The target is the Aminopeptidase N-like N-terminal domain-containing protein from Pentapetalae.

Target sequence: MEQFKGQPRLPKFAVPKRYDLRLKPDLSACKFAGSVAVDLDIIAATKFIVLNAADLSLVTGSVSFANRGFSKVLEPSKIDLVEADEILVLEFSETLPIGIGVLRIGFEGTLNDKMKGFYRR

Starting minibinder: EEEEVEKSYKKENYKVELYIVVEGDEVYVTIPIEYFDGEDWIYVKIYFEFDKNQTDGDAEELAEFFFDFGKRLAEKLAELQ

The two are predicted to dock like this:
């Protein structure tokens, strides 16, 4: 934990290459649902994935990592959202497979008044 | 009727595009972003899908809103480097 604080860059054990965000707002319910798929290159042995994250509420049980062939699908054993540093730390119970994999995260929340005003006009 | 809007904005450390398609009652917004993190160029694609009836804005008004959002996000991503 402490070794990640105050760093200007994320550690290089798992390198993000691509983020695909999908968002489905529902203005009648004043809510949104979304998901992100992150293509990661695991370049060194690690049980951790660290990402920049801010202002998101994670859906319990919605975080998973799968290697490219889907021969192994892992869920984190511990999730820490460090708001002060705007990072999300995911800990897994075993070392992640070296190579390309996909981290999937689901999230949800409520729309703010600015968003409702725009969509209601 | 089908409407489409495209926009693009490029800086040294990031690029933002916008594609909006309004087809029937559906609005599809795609915001591709590329930014440099100090070592690599990172790709981010943001996709929105919603019912046209949830908004009063025409395609150009929606494009201005989403493109401004995309530019602000891209600036923040490049700033964190």
């Amino acid at each position: 934990m402490e070794q990640f604080k105050g760093q200007p860059r994320l550690p290089k054990f798992a390198v993000p290459k691509r983020y695909d965000l999908r968002l489905k707002p529902d203005l009648s319910a004043c809510k949104f649902a979304g998901s992100v798929a992150v293509d990661l290159d695991i370049i060194a042995a690690t049980k951790f994935i660290v990402l920049n994250a801010a202002d998101l509420s994670l859906v319990t049980g919605s975080v998973s990592f799968a290697n490219r062939g889907f021969s192994k699908v892992l869920e984190p054993s511990k999730i820490d959202l460090v708001e002060a540093d705007e990072i999300l730390v995911l800990e897994f119970s075993e070392t992640l497979p070296i190579g390309i994999g996909v981290l999937r995260i689901g999230f949800e929340g409520t729309l703010n008044d600015k968003m409702k005003g725009f969509y209601r006009r | 009727e089908e409407e489409e809007v495209e926009k693009s904005y490029k800086k040294e450390n990031y690029k933002v595009e916008l594609y909006i398609v309004v087809e029937g009652d559906e609005v599809y917004v795609t915001i591709p972003i590329e930014y440099f993190d100090g070592e690599d160029w990172i790709y981010v694609k943001i996709y929105f899908e919603f019912d046209k009836n949830q908004t009063d804005g025409d395609a150009e008004e929606l494009a201005e809103f989403f493109f401004d959002f995309g530019k602000r996000l891209a600036e923040k991503l490049a700033e964190l480097q």

All structures and binding changes here are computed, and none is confirmed by measurement.

## Design 1

What happens when the binder takes glutamate in place of Tyr47 and glutamine in place of Lys76?

Prediction: The pair stabilizes the complex, and this design becomes the incumbent, the best so far. Position 47, on the binder's fourth strand, keeps its backbone hydrogen bonds to target Leu21 and Leu23. Where tyrosine rested against target Arg22, glutamate forms a salt bridge. That is the likelier cause, since helix position 76 has no lasting target contact.

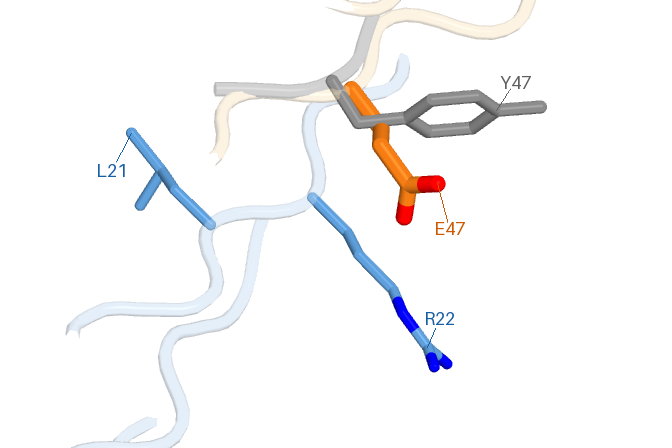
Glutamate in place of Tyr47 beside Leu21 and Arg22, with the old side chain gray, the new one orange and target residues blue. These views use one predicted model apiece and draw its polar contacts as dashes; the description keeps to bonds found in a majority of the models.

## Design 2

What about valine in place of Lys45, leucine in place of Phe50 and tyrosine in place of Asp56?

Prediction: Stability is essentially unchanged, so the incumbent stays. Valine removes a positive charge near target Arg18. Leu50 keeps contact with target Pro25 and adds Tyr119, while loop residue Tyr56 spreads across target residues 119 to 121. These apparent gains bring no net benefit.

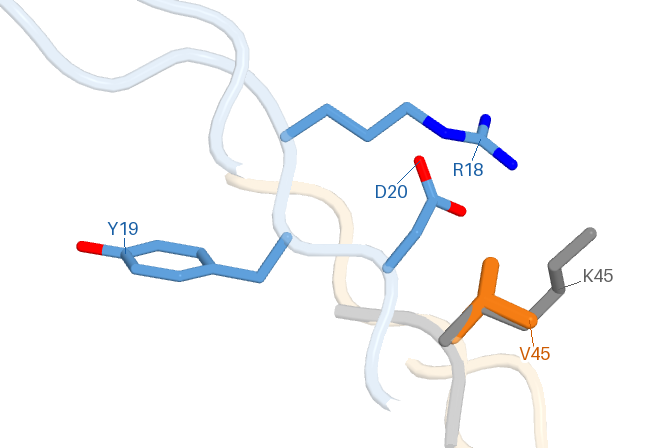
Valine in place of Lys45, with target Arg18, Tyr19 and Asp20.

## Design 3

How does the binder fare with aspartate in place of Glu39, tryptophan in place of Ile42, leucine in place of Phe48 and lysine in place of Asp56?

Prediction: The complex is strongly destabilized. Position 39 loses its salt bridge to target Lys12, and position 56 leaves target Arg121, though Leu48 adds target Pro25. Trp42 lies against target Pro16 instead of Tyr19, perhaps too bulky for isoleucine's place.

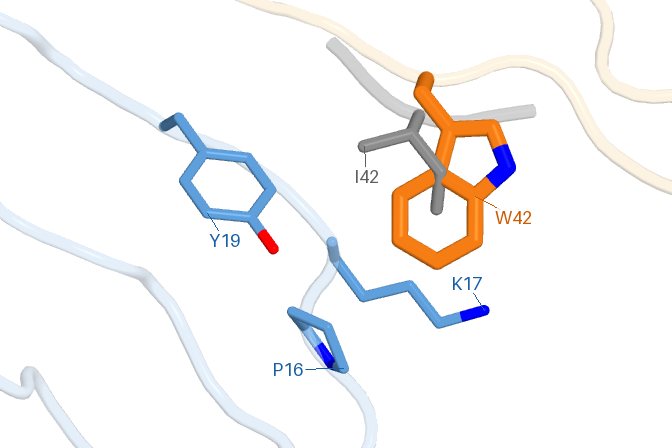
Tryptophan in place of Ile42, with target Pro16, Lys17 and Tyr19.

## Design 4

What follows from tryptophan in place of Tyr43, lysine in place of Glu47 and proline in place of Leu62?

Prediction: Together they destabilize the complex. Trp43 still lies against target Arg18, but Lys47 gives up the bridge to target Arg22. Pro62 loses leucine's contact with target Phe118 and, lacking a backbone amide hydrogen, may disturb the binder's helix.

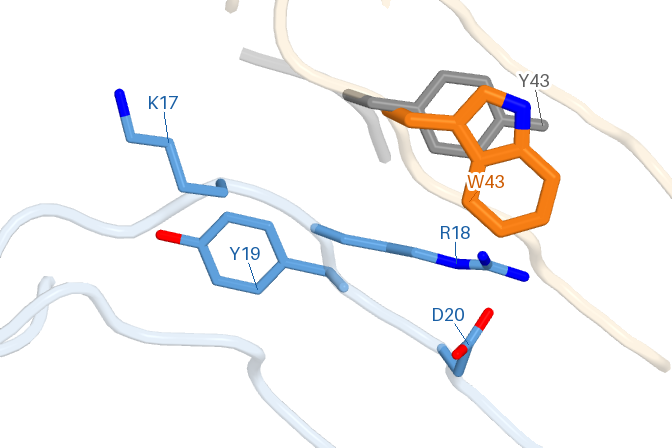
Tryptophan in place of Tyr43, with target Lys17 through Asp20.

## Design 5

Where do alanine in place of Ile46, lysine in place of Glu49 and lysine in place of Gln54 lead?

Prediction: A large destabilization results. Alanine hardly reaches target Leu21, which isoleucine covered, and Lys54 loses glutamine's hydrogen bond to the backbone of target Leu27. Lys49 keeps its backbone bond to target Leu23. Lost hydrophobic burial and a weakened loop contact could both contribute.

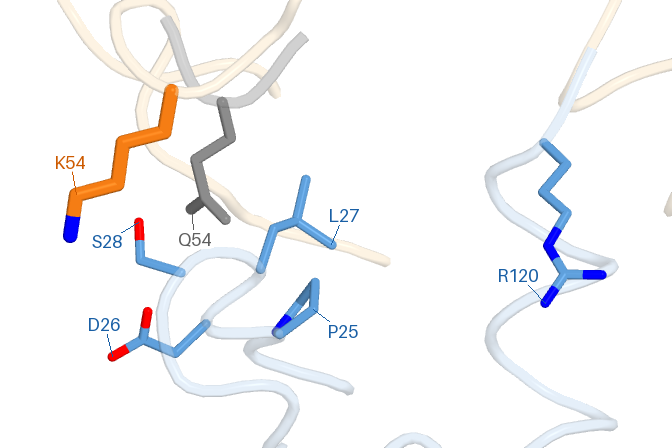
Lysine in place of Gln54, with target Pro25 through Ser28 and Arg120.

## Design 6

What of serine in place of Ile46, arginine in place of Asn53 and histidine in place of Thr55?

Prediction: This set destabilizes the complex. Small, polar serine only grazes target Leu21, again suggesting that position 46 needs hydrophobic bulk. In the loop, His55 loosens threonine's contact with target Phe118, and position 53 stays unengaged.

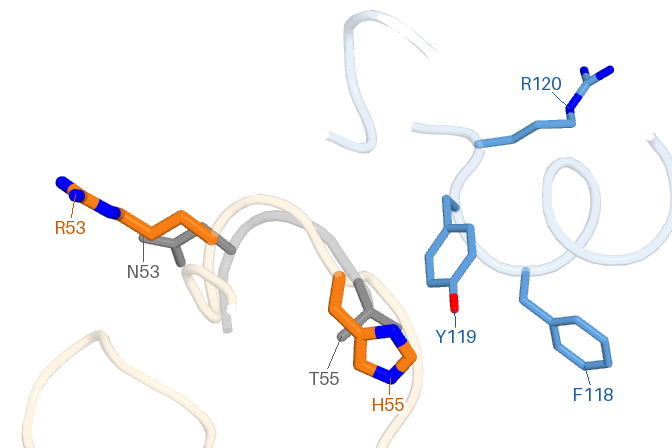
Histidine in place of Thr55 and arginine in place of Asn53, with target Phe118, Tyr119 and Arg120.

## Design 7

Suppose we put aspartate in place of Glu39, phenylalanine in place of Tyr43, tryptophan in place of Lys45 and valine in place of Phe48?

Prediction: Stability holds about level, although the binder shifts. The bridge to target Lys12 and the helix contacts with target Phe118 disappear. Phe43 stays on target Arg18, Trp45 meets target Asp20, Val48 adds target Pro25, and Asp40 pairs with target Lys17. Gains may offset losses.

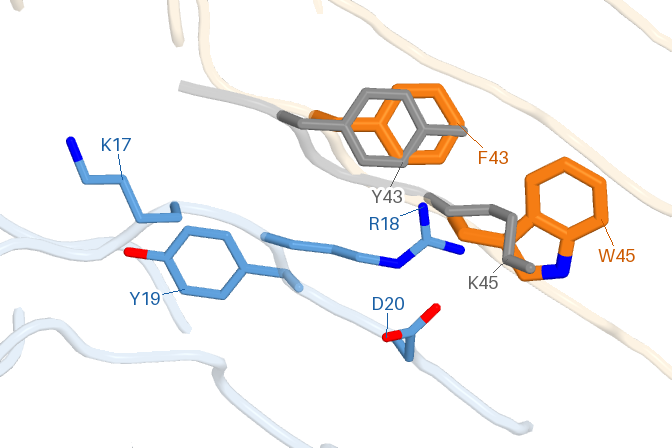
Tryptophan in place of Lys45 and phenylalanine in place of Tyr43, with target Lys17 through Asp20.

## Design 8

What comes of lysine in place of Glu39, glutamine in place of Tyr43, lysine in place of Glu47 and methionine in place of Phe48?

Prediction: The complex is about as stable as before. Gln43 gains a hydrogen bond to target Arg18, and Met48 stays on target Leu23. Yet the bridges to target Lys12 and Arg22 vanish, as does Ile46's contact with target Leu21. The contacts do not readily explain the tie, but it suggests neither bridge is indispensable.

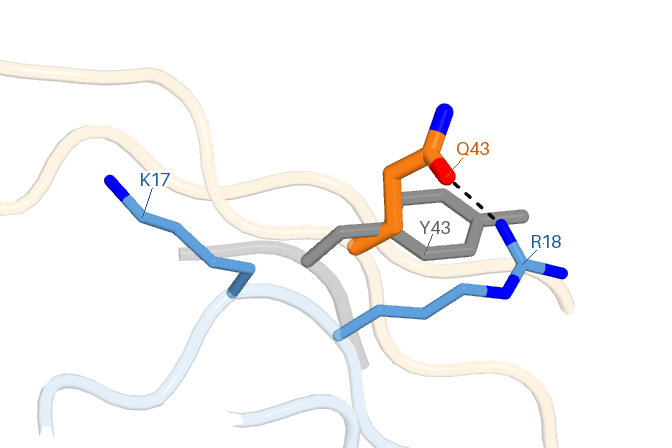
Glutamine in place of Tyr43, with target Lys17 and Arg18.

## Design 9

What is the effect of tryptophan in place of Tyr43, tyrosine in place of Val44, glycine in place of Glu49 and tryptophan in place of Phe50?

Prediction: They sharply destabilize the complex. Both tryptophans keep the old contacts, and Tyr44 reaches beyond target Tyr19 to Leu21 and Phe118. However, the binder moves and its Phe66 leaves target Phe118. Added bulk may displace the strand, and flexible glycine may weaken it despite retaining the backbone bond.

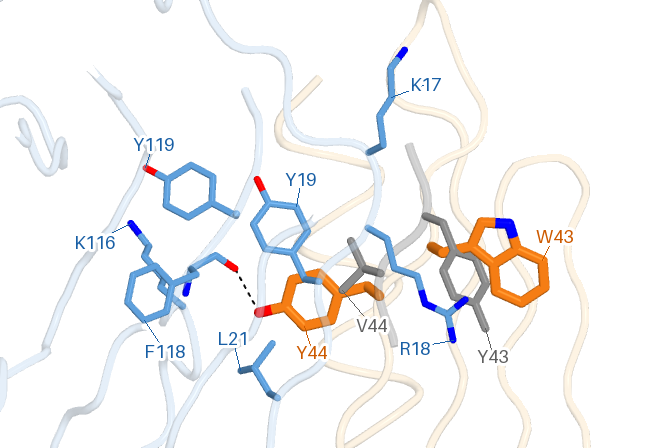
Tryptophan in place of Tyr43 and tyrosine in place of Val44, with target residues including Arg18, Tyr19, Leu21 and Phe118.

## Design 10

How about alanine in place of Lys45, glutamine in place of Glu47, lysine in place of Glu49 and methionine in place of Phe65?

Prediction: The complex is destabilized. The three strand positions keep their backbone bonds, but neutral Gln47 cannot form the salt bridge to target Arg22. The binder shifts, positions 65 and 66 leave target Phe118, and Gln54 loses its bond to target Leu27. No single loss can take the blame.

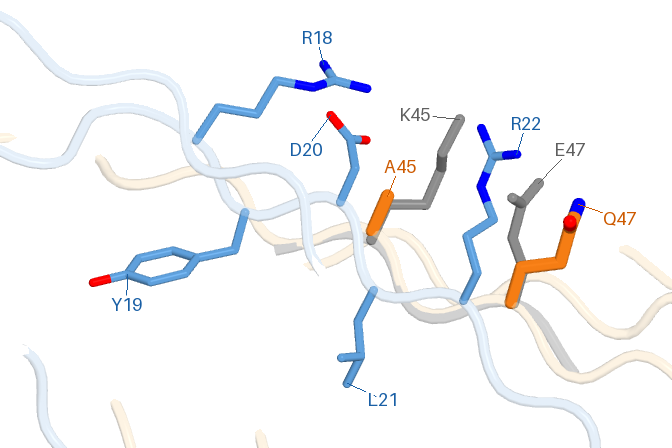
Alanine in place of Lys45 and glutamine in place of Glu47, with target Arg18 through Arg22.

## Design 11

What do asparagine in place of Tyr28 and phenylalanine in place of Trp41 do?

Prediction: They leave stability much as it is. Neither strand position holds a lasting target contact before or after, which fits the result, although Glu49 now touches target Lys24.

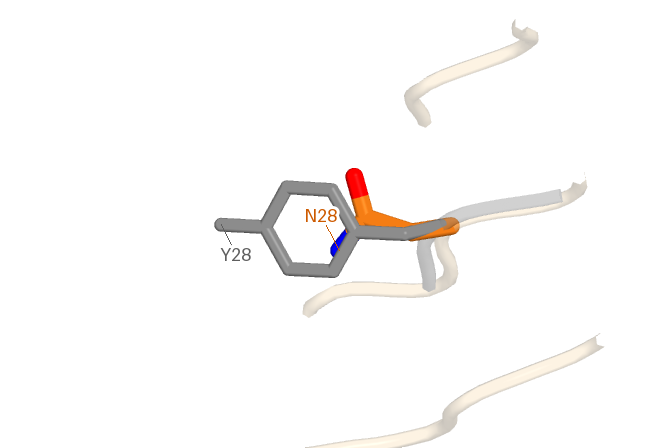
Asparagine in place of Tyr28, with no target residue near enough to draw.

## Design 12

And asparagine in place of Tyr28, with proline in place of Tyr43 and threonine in place of Leu73?

Prediction: This combination stabilizes the complex and becomes the incumbent. Pro43 preserves the contact with target Arg18 and the backbone bond to target Tyr19, which its carbonyl can accept. Asp40 gains a bridge to target Lys17 as Glu39 loses target Lys12. Positions 28 and 73 stay off the interface. Proline may stiffen the strand helpfully, but its effect is not isolated.

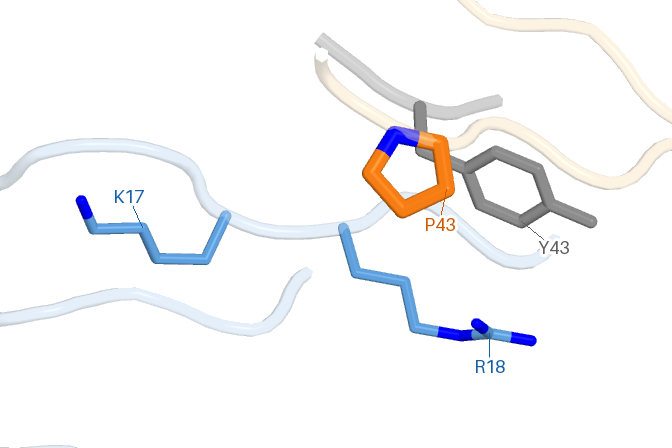
Proline in place of Tyr43, with target Lys17 and Arg18.

## Design 13

What happens with serine in place of Ile42, arginine in place of Pro43 and leucine in place of Lys45?

Prediction: The complex is greatly destabilized. Serine abandons target Tyr19, and Arg43 puts positive charge beside target Arg18, even as Leu45 removes one and meets target Asp20. The binder shifts, and Asp40's bridge breaks. Lost packing and repulsion are both plausible causes.

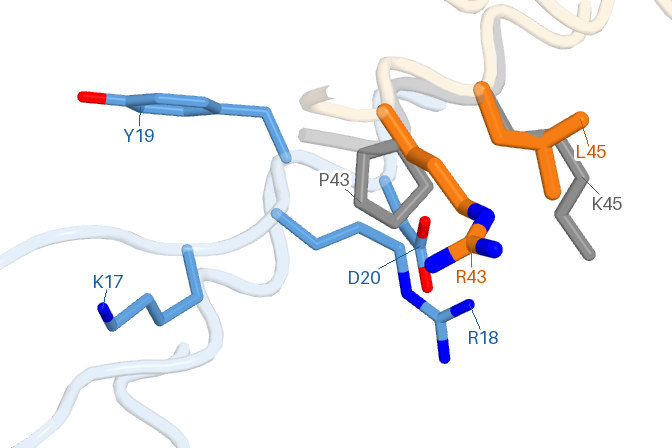
Leucine in place of Lys45 and arginine in place of Pro43, with target Lys17 through Asp20.

## Design 14

How do phenylalanine in place of Tyr35, asparagine in place of Asp37 and arginine in place of Lys45 compare?

Prediction: Stability scarcely moves, and the incumbent remains. Phe35 meets target Tyr19 as tyrosine did, so the hydroxyl seems dispensable. Position 37 stays unengaged. Arg45 keeps the backbone bonds and, though still positive, avoids lysine's close approach to target Arg18.

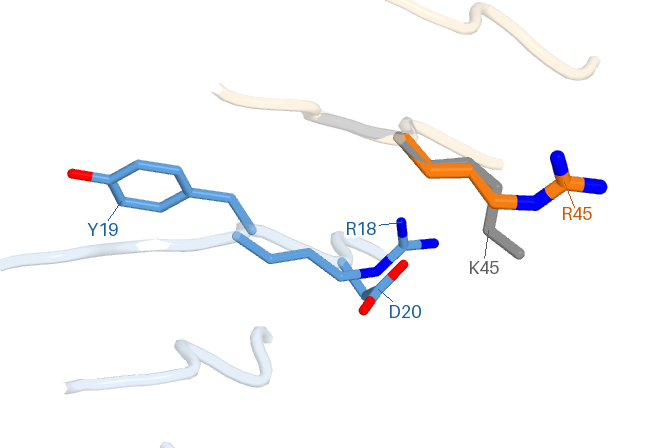
Arginine in place of Lys45, with target Arg18, Tyr19 and Asp20.

## Design 15

What results from tyrosine in place of Phe50, glutamate in place of Gln54, tyrosine in place of Leu62 and leucine in place of Phe66?

Prediction: These mutations destabilize the complex. The binder repositions, and Tyr50 only brushes target Pro25. Glu54, lacking glutamine's amide donor, loses the bond to target Leu27. Tyr62 gains contact with that leucine, apparently too little to compensate, while position 66 remains unengaged.

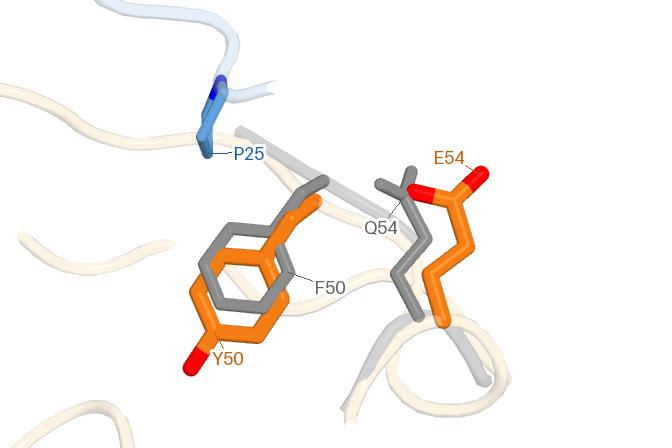
Glutamate in place of Gln54 and tyrosine in place of Phe50 near target Pro25, with the old binder overlaid on the new pose.

## Design 16

What about alanine in place of Glu61 and phenylalanine in place of Leu62?

Prediction: There is no appreciable change in stability. Alanine gives up only a glancing contact with target Arg121, and neither residue at helix position 62 engages the target steadily.

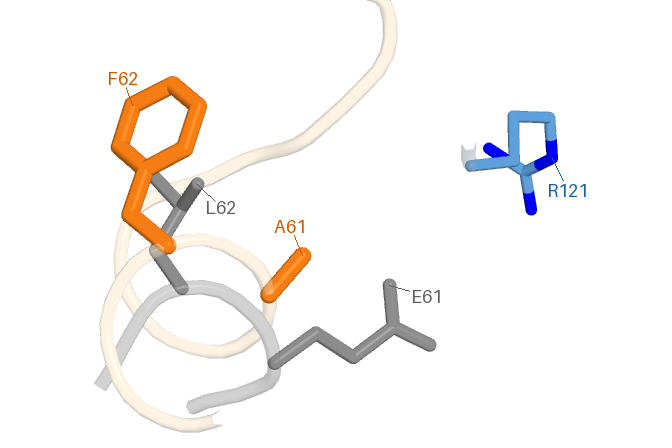
Phenylalanine in place of Leu62 and alanine in place of Glu61, with target Arg121.

## Design 17

What follows from arginine in place of Lys45, isoleucine in place of Phe48, aspartate in place of Glu61 and leucine in place of Phe65?

Prediction: The set stabilizes the complex and replaces the incumbent. Arg45 again avoids the close approach to target Arg18, and Ile48 covers target Pro25 as well as Leu23. Asp61 and Leu65 release target Arg121 and Phe118, respectively, while Phe69 gains target Leu23. Since Arg45 appeared in an earlier tie, repacking around Leu23 is a plausible, unproven explanation.

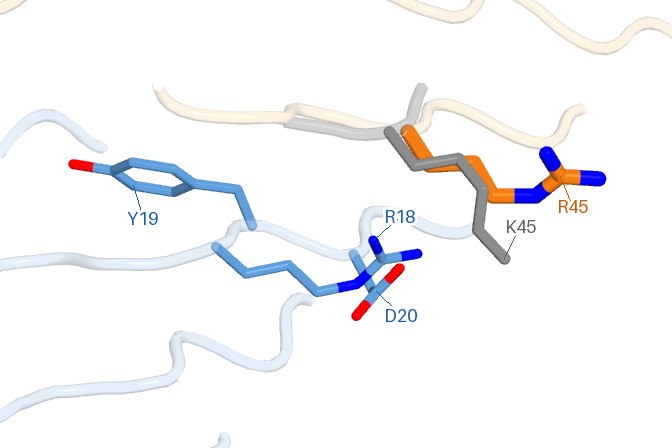
Arginine in place of Lys45, with target Arg18, Tyr19 and Asp20.

## What the target wants

The best design overall carries the mutations of designs 1, 12 and 17, and is predicted to form a far more stable complex than the starting binder.

Final sequence: EEEEVEKSYKKENYKVELYIVVEGDEVNVTIPIEYFDGEDWIPVRIEIEFDKNQTDGDAEDLAELFFDFGKRTAEQLAELQ

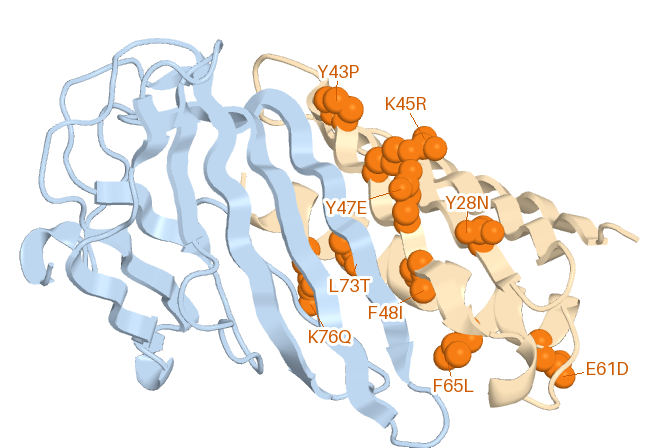
The final complex, with the target pale blue, the binder pale orange and changed side chains as orange spheres.

The predictions favor a binder strand whose positions 43, 45, 47 and 49 form backbone bonds with target Tyr19, Leu21 and Leu23. Hydrophobic side chains complete the fit: Ile42 and Val44 on target Tyr19, Ile46 on target Leu21, Ile48 and helix residue Phe69 on target Leu23, and Phe50 on target Pro25. Acidic Asp40 and Glu47 complement target Lys17 and Arg22, while Gln54's amide bonds to the backbone of target Leu27. Proline suits position 43 and arginine suits 45.

The predictions disfavor designs that replace Ile42 with tryptophan or serine, shrink Ile46, enlarge Val44 or Phe50, put arginine or tryptophan at 43, put lysine or glycine at 49, or charge position 54. Each of these mutations comes with others, so its individual cost remains an inference.